# Fitting a nanobody to a helix and its neighboring strands

A glutamate sits on a helix of our target, a charged residue in a stretch made mostly of threonine, alanine and leucine. That helix, with nearby strands and loops, forms the binding site on ADP-ribosyl-(dinitrogen reductase) hydrolase from Pseudomonadota.

The target sequence, which may be one domain of the protein: MTQPQDNEPRFVISPKILAKLNEKHAVTEQEVIECFYNSDDGDDLEDTREQHQTLPPTLWFLAYTDKGRLLKVCFVFQEEKQTFYVKSAYEPNTAEITLFNALTGKDYYY

The starting nanobody: EVQLLESGGGEVQPGGSLRLSCAASGFTVEDYIMSWYRQAPGKQREWVSVILETGKIYYAESVKGRFTISRDNAKNTLYLQMSSLRAEDTAVYYCARIQPGEDGKYEVSWGQGTLVTVKP

A model of the two together, with the target as the first chain:
């Protein structure tokens, strides 16, 4: 069984979050992993809500799974551990697609 | 209570112009992401333009150069100036306020819509 060892990112999805993704959004761990690999570098957006500015900040992006399902993925990156901590993933609504396309110049749609 | 009241829709000839207005109450338009969307019969609702809290403005490629979004903070009103109208611009146009929700999702408050018809 081959494991990522060189420059591959590390991902953490806690059992509690994974259960929520599966139960509430019908999103699998594999779909989240596909989204990280299918996203363009540098297109991450901050969650800039006044009350929720965290350190490290929560970031999000849109990407398609390998089968073409559009997902929004929310995460925190901790530099000390070089690890992405997944906070949520679900099909984006119209507002989230609008904001992402406007800010990144991409043309996502579902 | 948040309310968005659109006006200014109607029939227009190709190449014509219309200005849509969205009078807002219950919040200050300057403090929120404000947007125009449209929905043609049988199609999904699509975004047209957005103005961020910072004042940065973005347009869908299909309307760029023809439509101008603006806001009048003294009147608490969002505008969409439409020019060089085409048949494919026929749609119900919706004013929208976009805001972060409690679960980290963005939410949309919609107006009732105003119909724009571009006659052939």
């Amino acid at each position: 069984m081959t494991q990522p060892q060189d420059n591959e990112p590390r991902f953490v999805i806690s059992p509690k979050i994974l259960a929520k993704l599966n139960e509430k959004h019908a999103v699998t761990e594999q779909e989240v992993i596909e989204c990280f690999y299918n996203s363009d570098d540098g297109d991450d957006l901050e969650d800039t809500r006044e009350q929720h500015q965290t350190l490290p900040p929560t970031l999000w992006f849109l990407a398609y799974t390998d089968k073409g399902r559009l997902l929004k993925v929310c995460f925190v990156f901790q530099e000390e551990k070089q690890t992405f901590y997944v906070k949520s993933a679900y099909e984006p609504n119209t507002a989230e697609i609008t904001l992402f396309n406007a800010l990144t110049g991409k043309d996502y749609y579902y | 209570e948040v309310q968005l009241l659109e006006s200014g829709g109607g029939e227009v000839q190709p190449g014509g112009s219309l200005r849509l207005s969205c009078a807002a109450s219950g919040f200050t338009v300057e403090d929120y992401i404000m947007s125009w969307y449209r929905q043609a019969p049988g199609k999904q609702r699509e975004w047209v333009s957005v103005i961020l809290e910072t004042g940065k403005i973005y347009y869908a490629e299909s309307v760029k150069g023809r439509f101008t979004i603006s806001r009048d903070n003294a009147k608490n009103t969002l505008y969409l100036q439409m020019s060089s109208l085409r048949a494919e611009d026929t749609a119900v146009y919706y004013c929208a306020r976009i805001q972060p929700g409690e679960d980290g999702k963005y939410e949309v408050s919609w107006g009732q819509g105003t119909l724009v018809t571009v006659k052939p």

All structures and binding effects here come from computation rather than measurement. Residues are numbered sequentially along each chain, not by an antibody scheme. Each trial makes a mutation in the template, the best design so far, and is compared with it.

## CDR1 and CDR2 along the helix

Trial 1 is V50->W in CDR2, where the valine only grazes the target's T98 and A102. Predicted binding is weaker. The variant has no reliable pose, so its contacts are unknown, though tryptophan may be too large for the space.

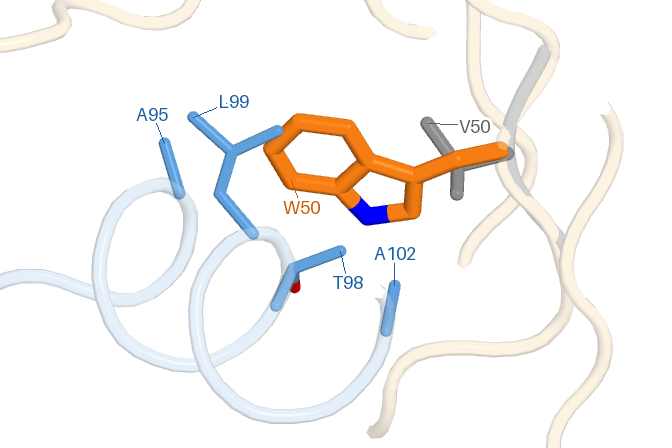
V50->W laid onto the template's pose, with the old side chain in gray, the new one in orange, and target residues including T98 and A102 in blue. Throughout, dashed lines are the polar contacts of just the one model drawn; only those that persist from model to model count as bonds in the text.

Trial 2, I33->Y, changes a CDR1 residue that rests against the target's L99. Computed binding goes down. The pose is again uncertain, so crowding by the ring is only a guess.

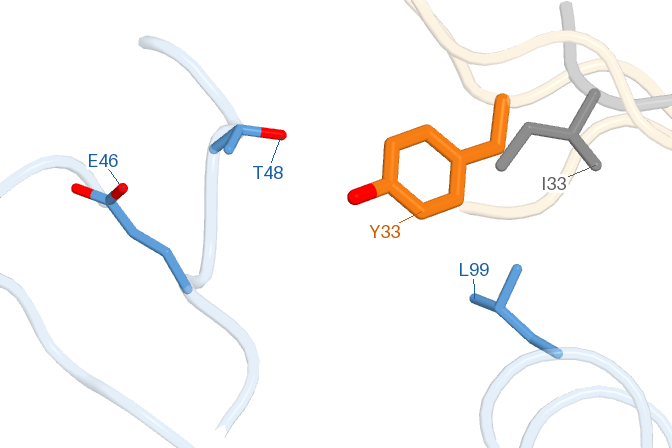
I33->Y with target residues E46, T48 and L99.

## CDR3 between helix and strands

Trial 3 makes K105->R, replacing a lysine that lies against the target's Y90. The result is a predicted gain, and R105 joins the template. Arginine keeps the Y90 contact, hydrogen-bonds to the backbone of the target's E91, and forms a salt bridge with E96, the helix glutamate. The binder's I98 also picks up the target's L99. Both side chains are positive, so the advantage probably lies in arginine's reach and its broad spread of hydrogen-bond donors.

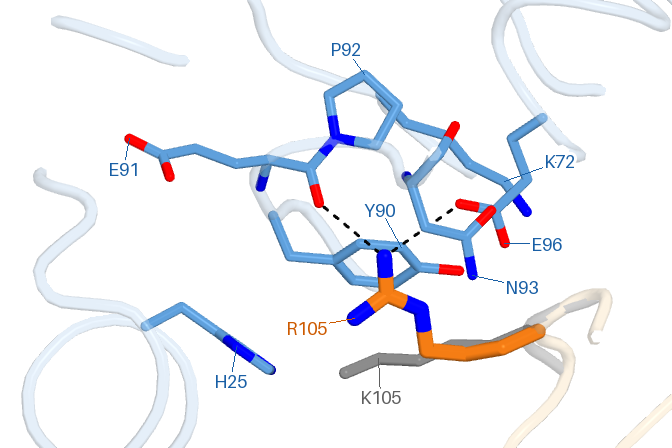
K105->R with target residues Y90, E91 and E96.

Trial 4 is Y106->W. The tyrosine touches the target's E96 and L99, while its backbone hydrogen-bonds to N93 and E96. Predicted binding is about the same, and the template keeps tyrosine. Tryptophan makes the same contacts, suggesting that the larger ring adds little.

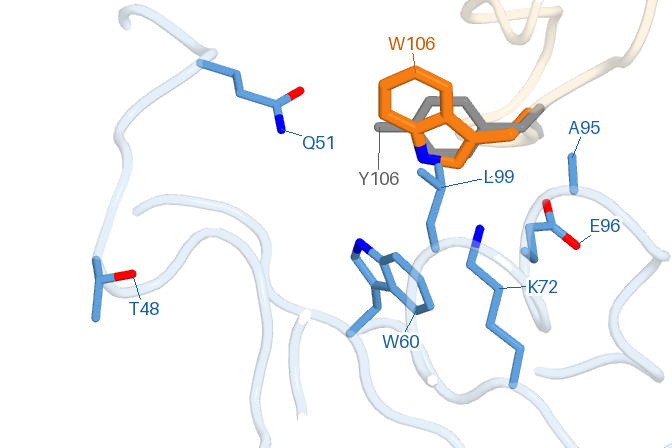
Y106->W with target residues W60, E96 and L99.

In trial 5, V108->L lengthens a side chain that meets the target's A95. The variant is predicted to bind better and becomes the template. Leucine reaches the target's T94 as well as A95, likely burying more of the helix surface.

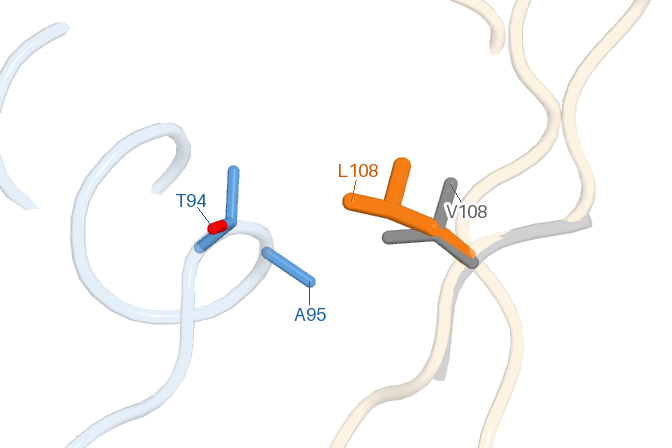
V108->L with target residues T94 and A95.

Trial 6 is G104->F. In the current template, this glycine makes backbone hydrogen bonds to the target's R49 and K72. Computed binding goes up, and F104 is carried forward.

The backbone keeps those bonds and adds another to the target's Y90, while the ring settles against T58, C74, K87 and S88. Nearby, the binder's D103 gains a salt bridge with the target's K20, and the backbone of the binder's R105 bonds to Y90. A side chain here seems both to cover surface that glycine leaves open and to seat the loop more closely.

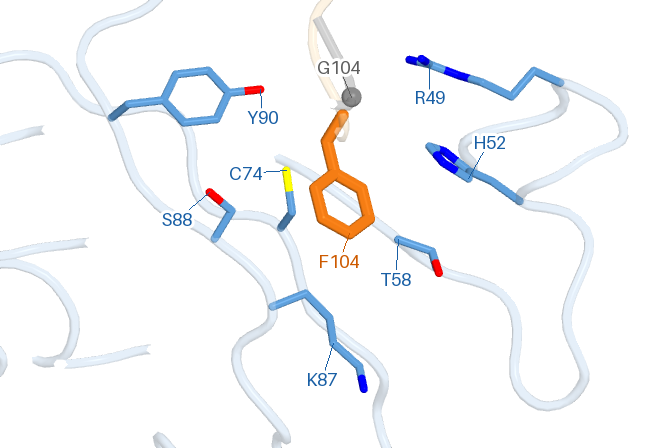
G104->F with target residues T58, C74, K87, S88 and Y90.

Trial 7, R105->N, replaces the arginine that engages the target's Y90, E91 and E96. It is predicted to weaken binding. Asparagine still touches Y90 and keeps the backbone bonds to the target's R49 and Y90, but the E91 bond and E96 salt bridge disappear, alongside some packing shifts elsewhere. A short, neutral amide probably cannot stand in for arginine's charged tip.

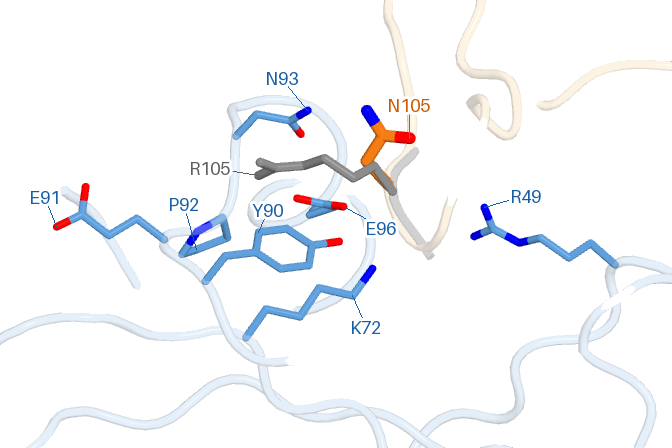
R105->N with target residues Y90, E91 and E96.

Trial 8 changes the same arginine with R105->S, and predicted binding is weaker. Serine retains only the backbone bonds to the target's R49 and Y90, which suggests that the side-chain contacts matter in their own right.

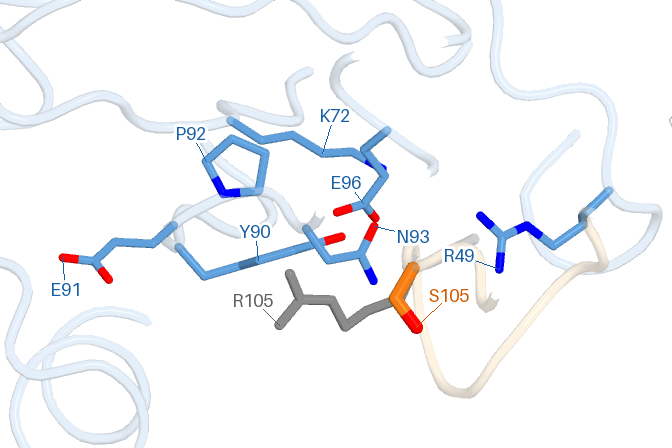
R105->S with target residues R49, Y90, E91 and E96.

## Around the helix face

Trial 9 is I33->P, at the CDR1 contact with the target's L99. The predicted loss is large. Proline still touches L99, and the binder's L52 gains the target's L103, while the binder's I98 loses the target's A95. These shifts hardly explain the size of the loss; proline's restricted backbone may distort the loop.

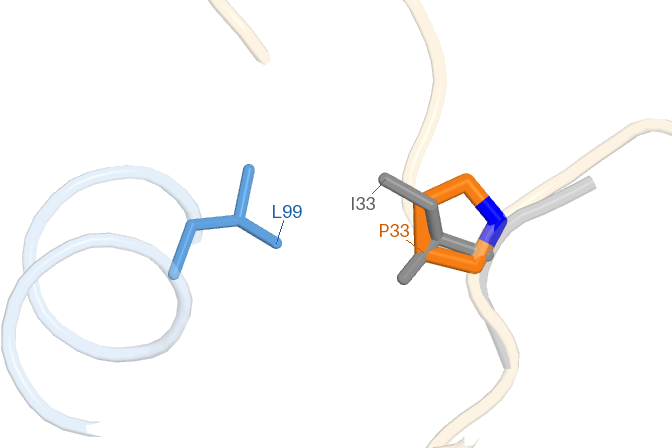
I33->P with target residue L99.

Trial 10 makes Y58->W in CDR2, where tyrosine lies across the target's A102 and L103. Computed binding goes down sharply. Tryptophan touches A102 alone, so its wider ring perhaps cannot sit at the angle needed to cover L103.

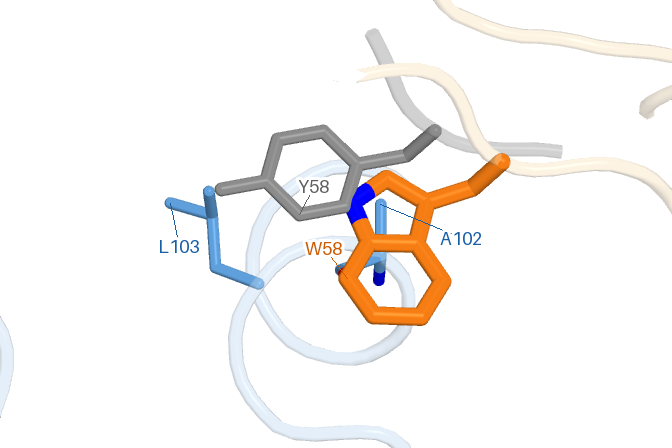
Y58->W with target residues A102 and L103.

Trial 11, R105->Y, returns to the arginine linking the target's Y90, E91 and E96. The variant is predicted to bind worse. Tyrosine leans on Y90 but loses the backbone bond to it, as well as the E91 bond and the salt bridge. New contact between the binder's V50 and the target's A102 apparently does not compensate.

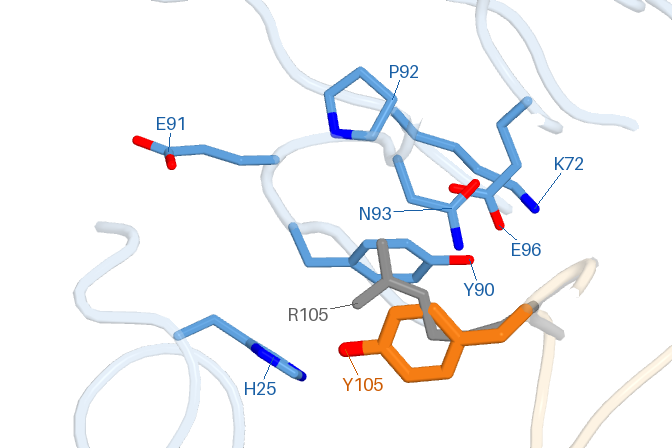
R105->Y with target residues Y90, E91 and E96.

Trial 12 is L108->Y, replacing the leucine that covers the target's T94 and A95. Predicted binding is far weaker. Tyrosine keeps only A95. The binder's framework residue Y37 also loses its contact with the target's T94 and its hydrogen bond to T98, and the binder's I98 comes away from A95. Leucine seems to fill a space that valine underfills, whereas the ring may push the helix away from neighboring side chains.

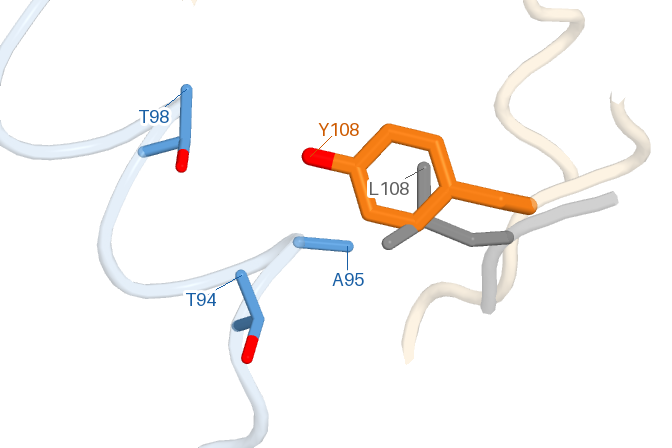
L108->Y with target residues T94, A95 and T98.

Trial 13 repeats Y106->W in the newer template, where tyrosine touches the target's W60 as well as E96 and L99. Computed binding is essentially unchanged, and tyrosine stays. Tryptophan trades W60 for the target's R49 and keeps the rest, plausibly an even exchange.

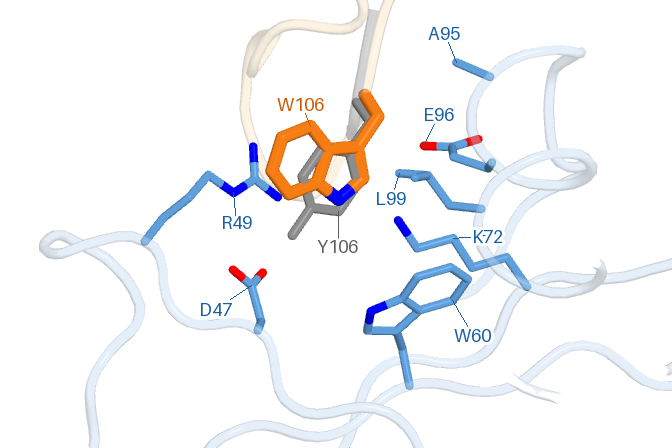
Y106->W with target residues R49, W60, E96 and L99.

In trial 14, Y58->R replaces the ring over the target's A102 and L103. This brings a large predicted loss. Arginine touches A102 and hydrogen-bonds to its backbone, but misses L103. The binder's W47 also loses A102, and its I98 loses the target's A95 and L99. Both replacements at position 58 give up L103, hinting that this nonpolar contact matters.

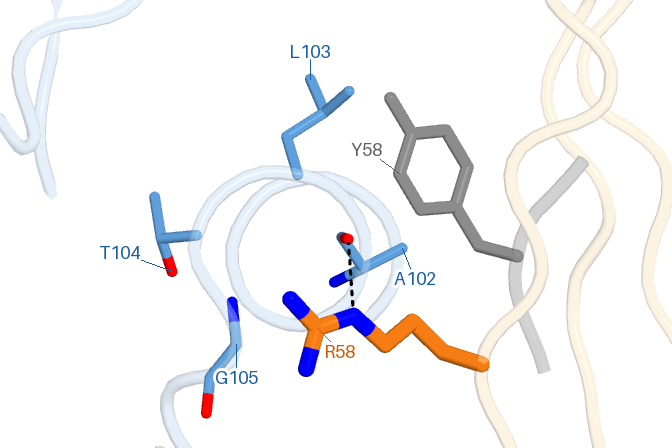
Y58->R with target residues A102 and L103.

## The CDR3 tip on the strands

Trial 15 is F104->R, at the ring that rests on the target's T58, C74, K87 and S88. Predicted binding holds about level, and the template keeps phenylalanine. Arginine preserves the backbone bonds and touches C74 and K87, its long stem perhaps substituting for the ring.

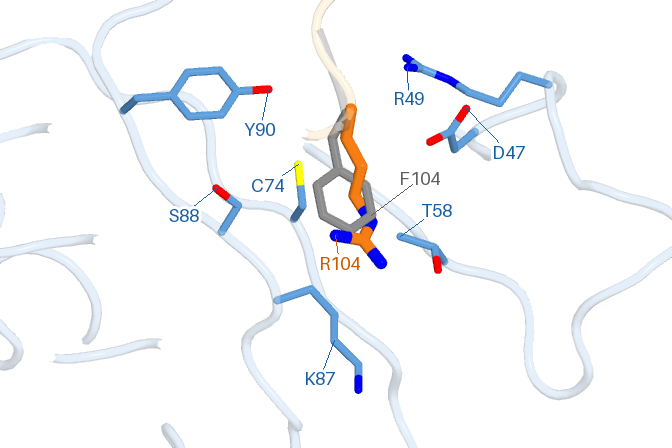
F104->R with target residues T58, C74, K87 and S88.

Trial 16 replaces the same ring with F104->M. There is little predicted change, so the template stands. Methionine also keeps the backbone bonds and the target's C74 and K87. These shared contacts, rather than aromatic character, likely account for the advantage over glycine.

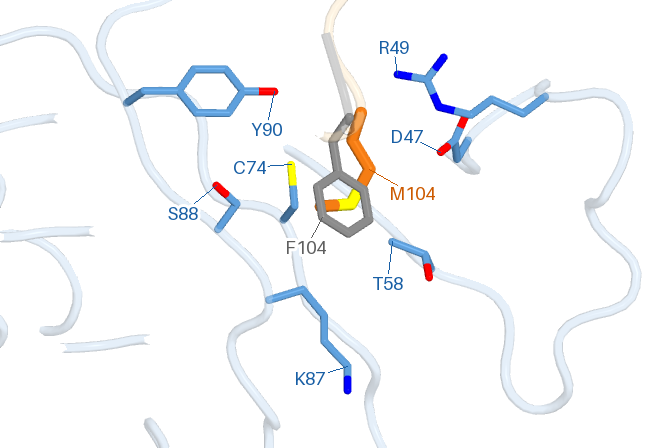
F104->M with target residues T58, C74, K87 and S88.

Trial 17 makes R105->W, at the binder's contact with the target's Y90, E91 and E96. The mutation is predicted to weaken binding. Tryptophan lies against the target's Y90 and N93 but lacks the E91 bond and the salt bridge, and the binder's Y106 loses the target's W60. Of the residues tried here, only arginine makes those polar links, which probably explains its lead.

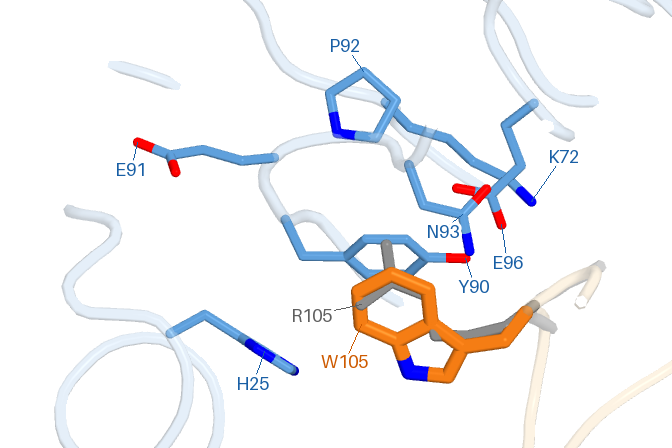
R105->W with target residues Y90, E91, N93 and E96.

## The whole interface

The best design carries G104->F, K105->R and V108->L: EVQLLESGGGEVQPGGSLRLSCAASGFTVEDYIMSWYRQAPGKQREWVSVILETGKIYYAESVKGRFTISRDNAKNTLYLQMSSLRAEDTAVYYCARIQPGEDFRYELSWGQGTLVTVKP

It is predicted to bind far better than the starting nanobody, and its interface is modelled with confidence.

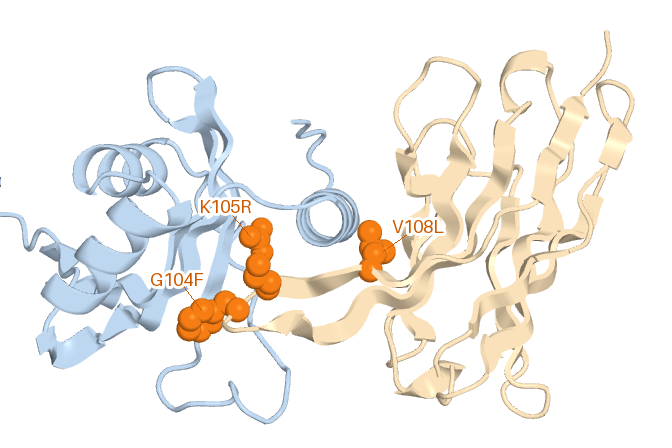
The final complex, with the target in pale blue, the binder in pale orange, and side chains that differ from the start as orange spheres.

The predictions favor a CDR3 that joins the target's strands to its helix, with backbone hydrogen bonds from binder positions 104 to 106. Position 104 wants a side chain that reaches the target's C74 and K87, and phenylalanine, methionine and arginine serve about equally. Position 105 wants arginine, to lie on the target's Y90 while engaging the E91 backbone and E96. Position 106 accepts tyrosine or tryptophan.

Along the helix, the predictions favor closely fitted, largely nonpolar contacts: the binder's L108 on the target's T94 and A95, I33 on L99, and Y58 across A102 and L103. The binder's Y37, W47 and I98 complete this face, though their preferences are untested. The changes to avoid, on these predictions, are bulky rings at binder positions 33, 50 and 108, proline at 33, tryptophan or arginine at 58, and giving up the arginine that pairs with the helix glutamate.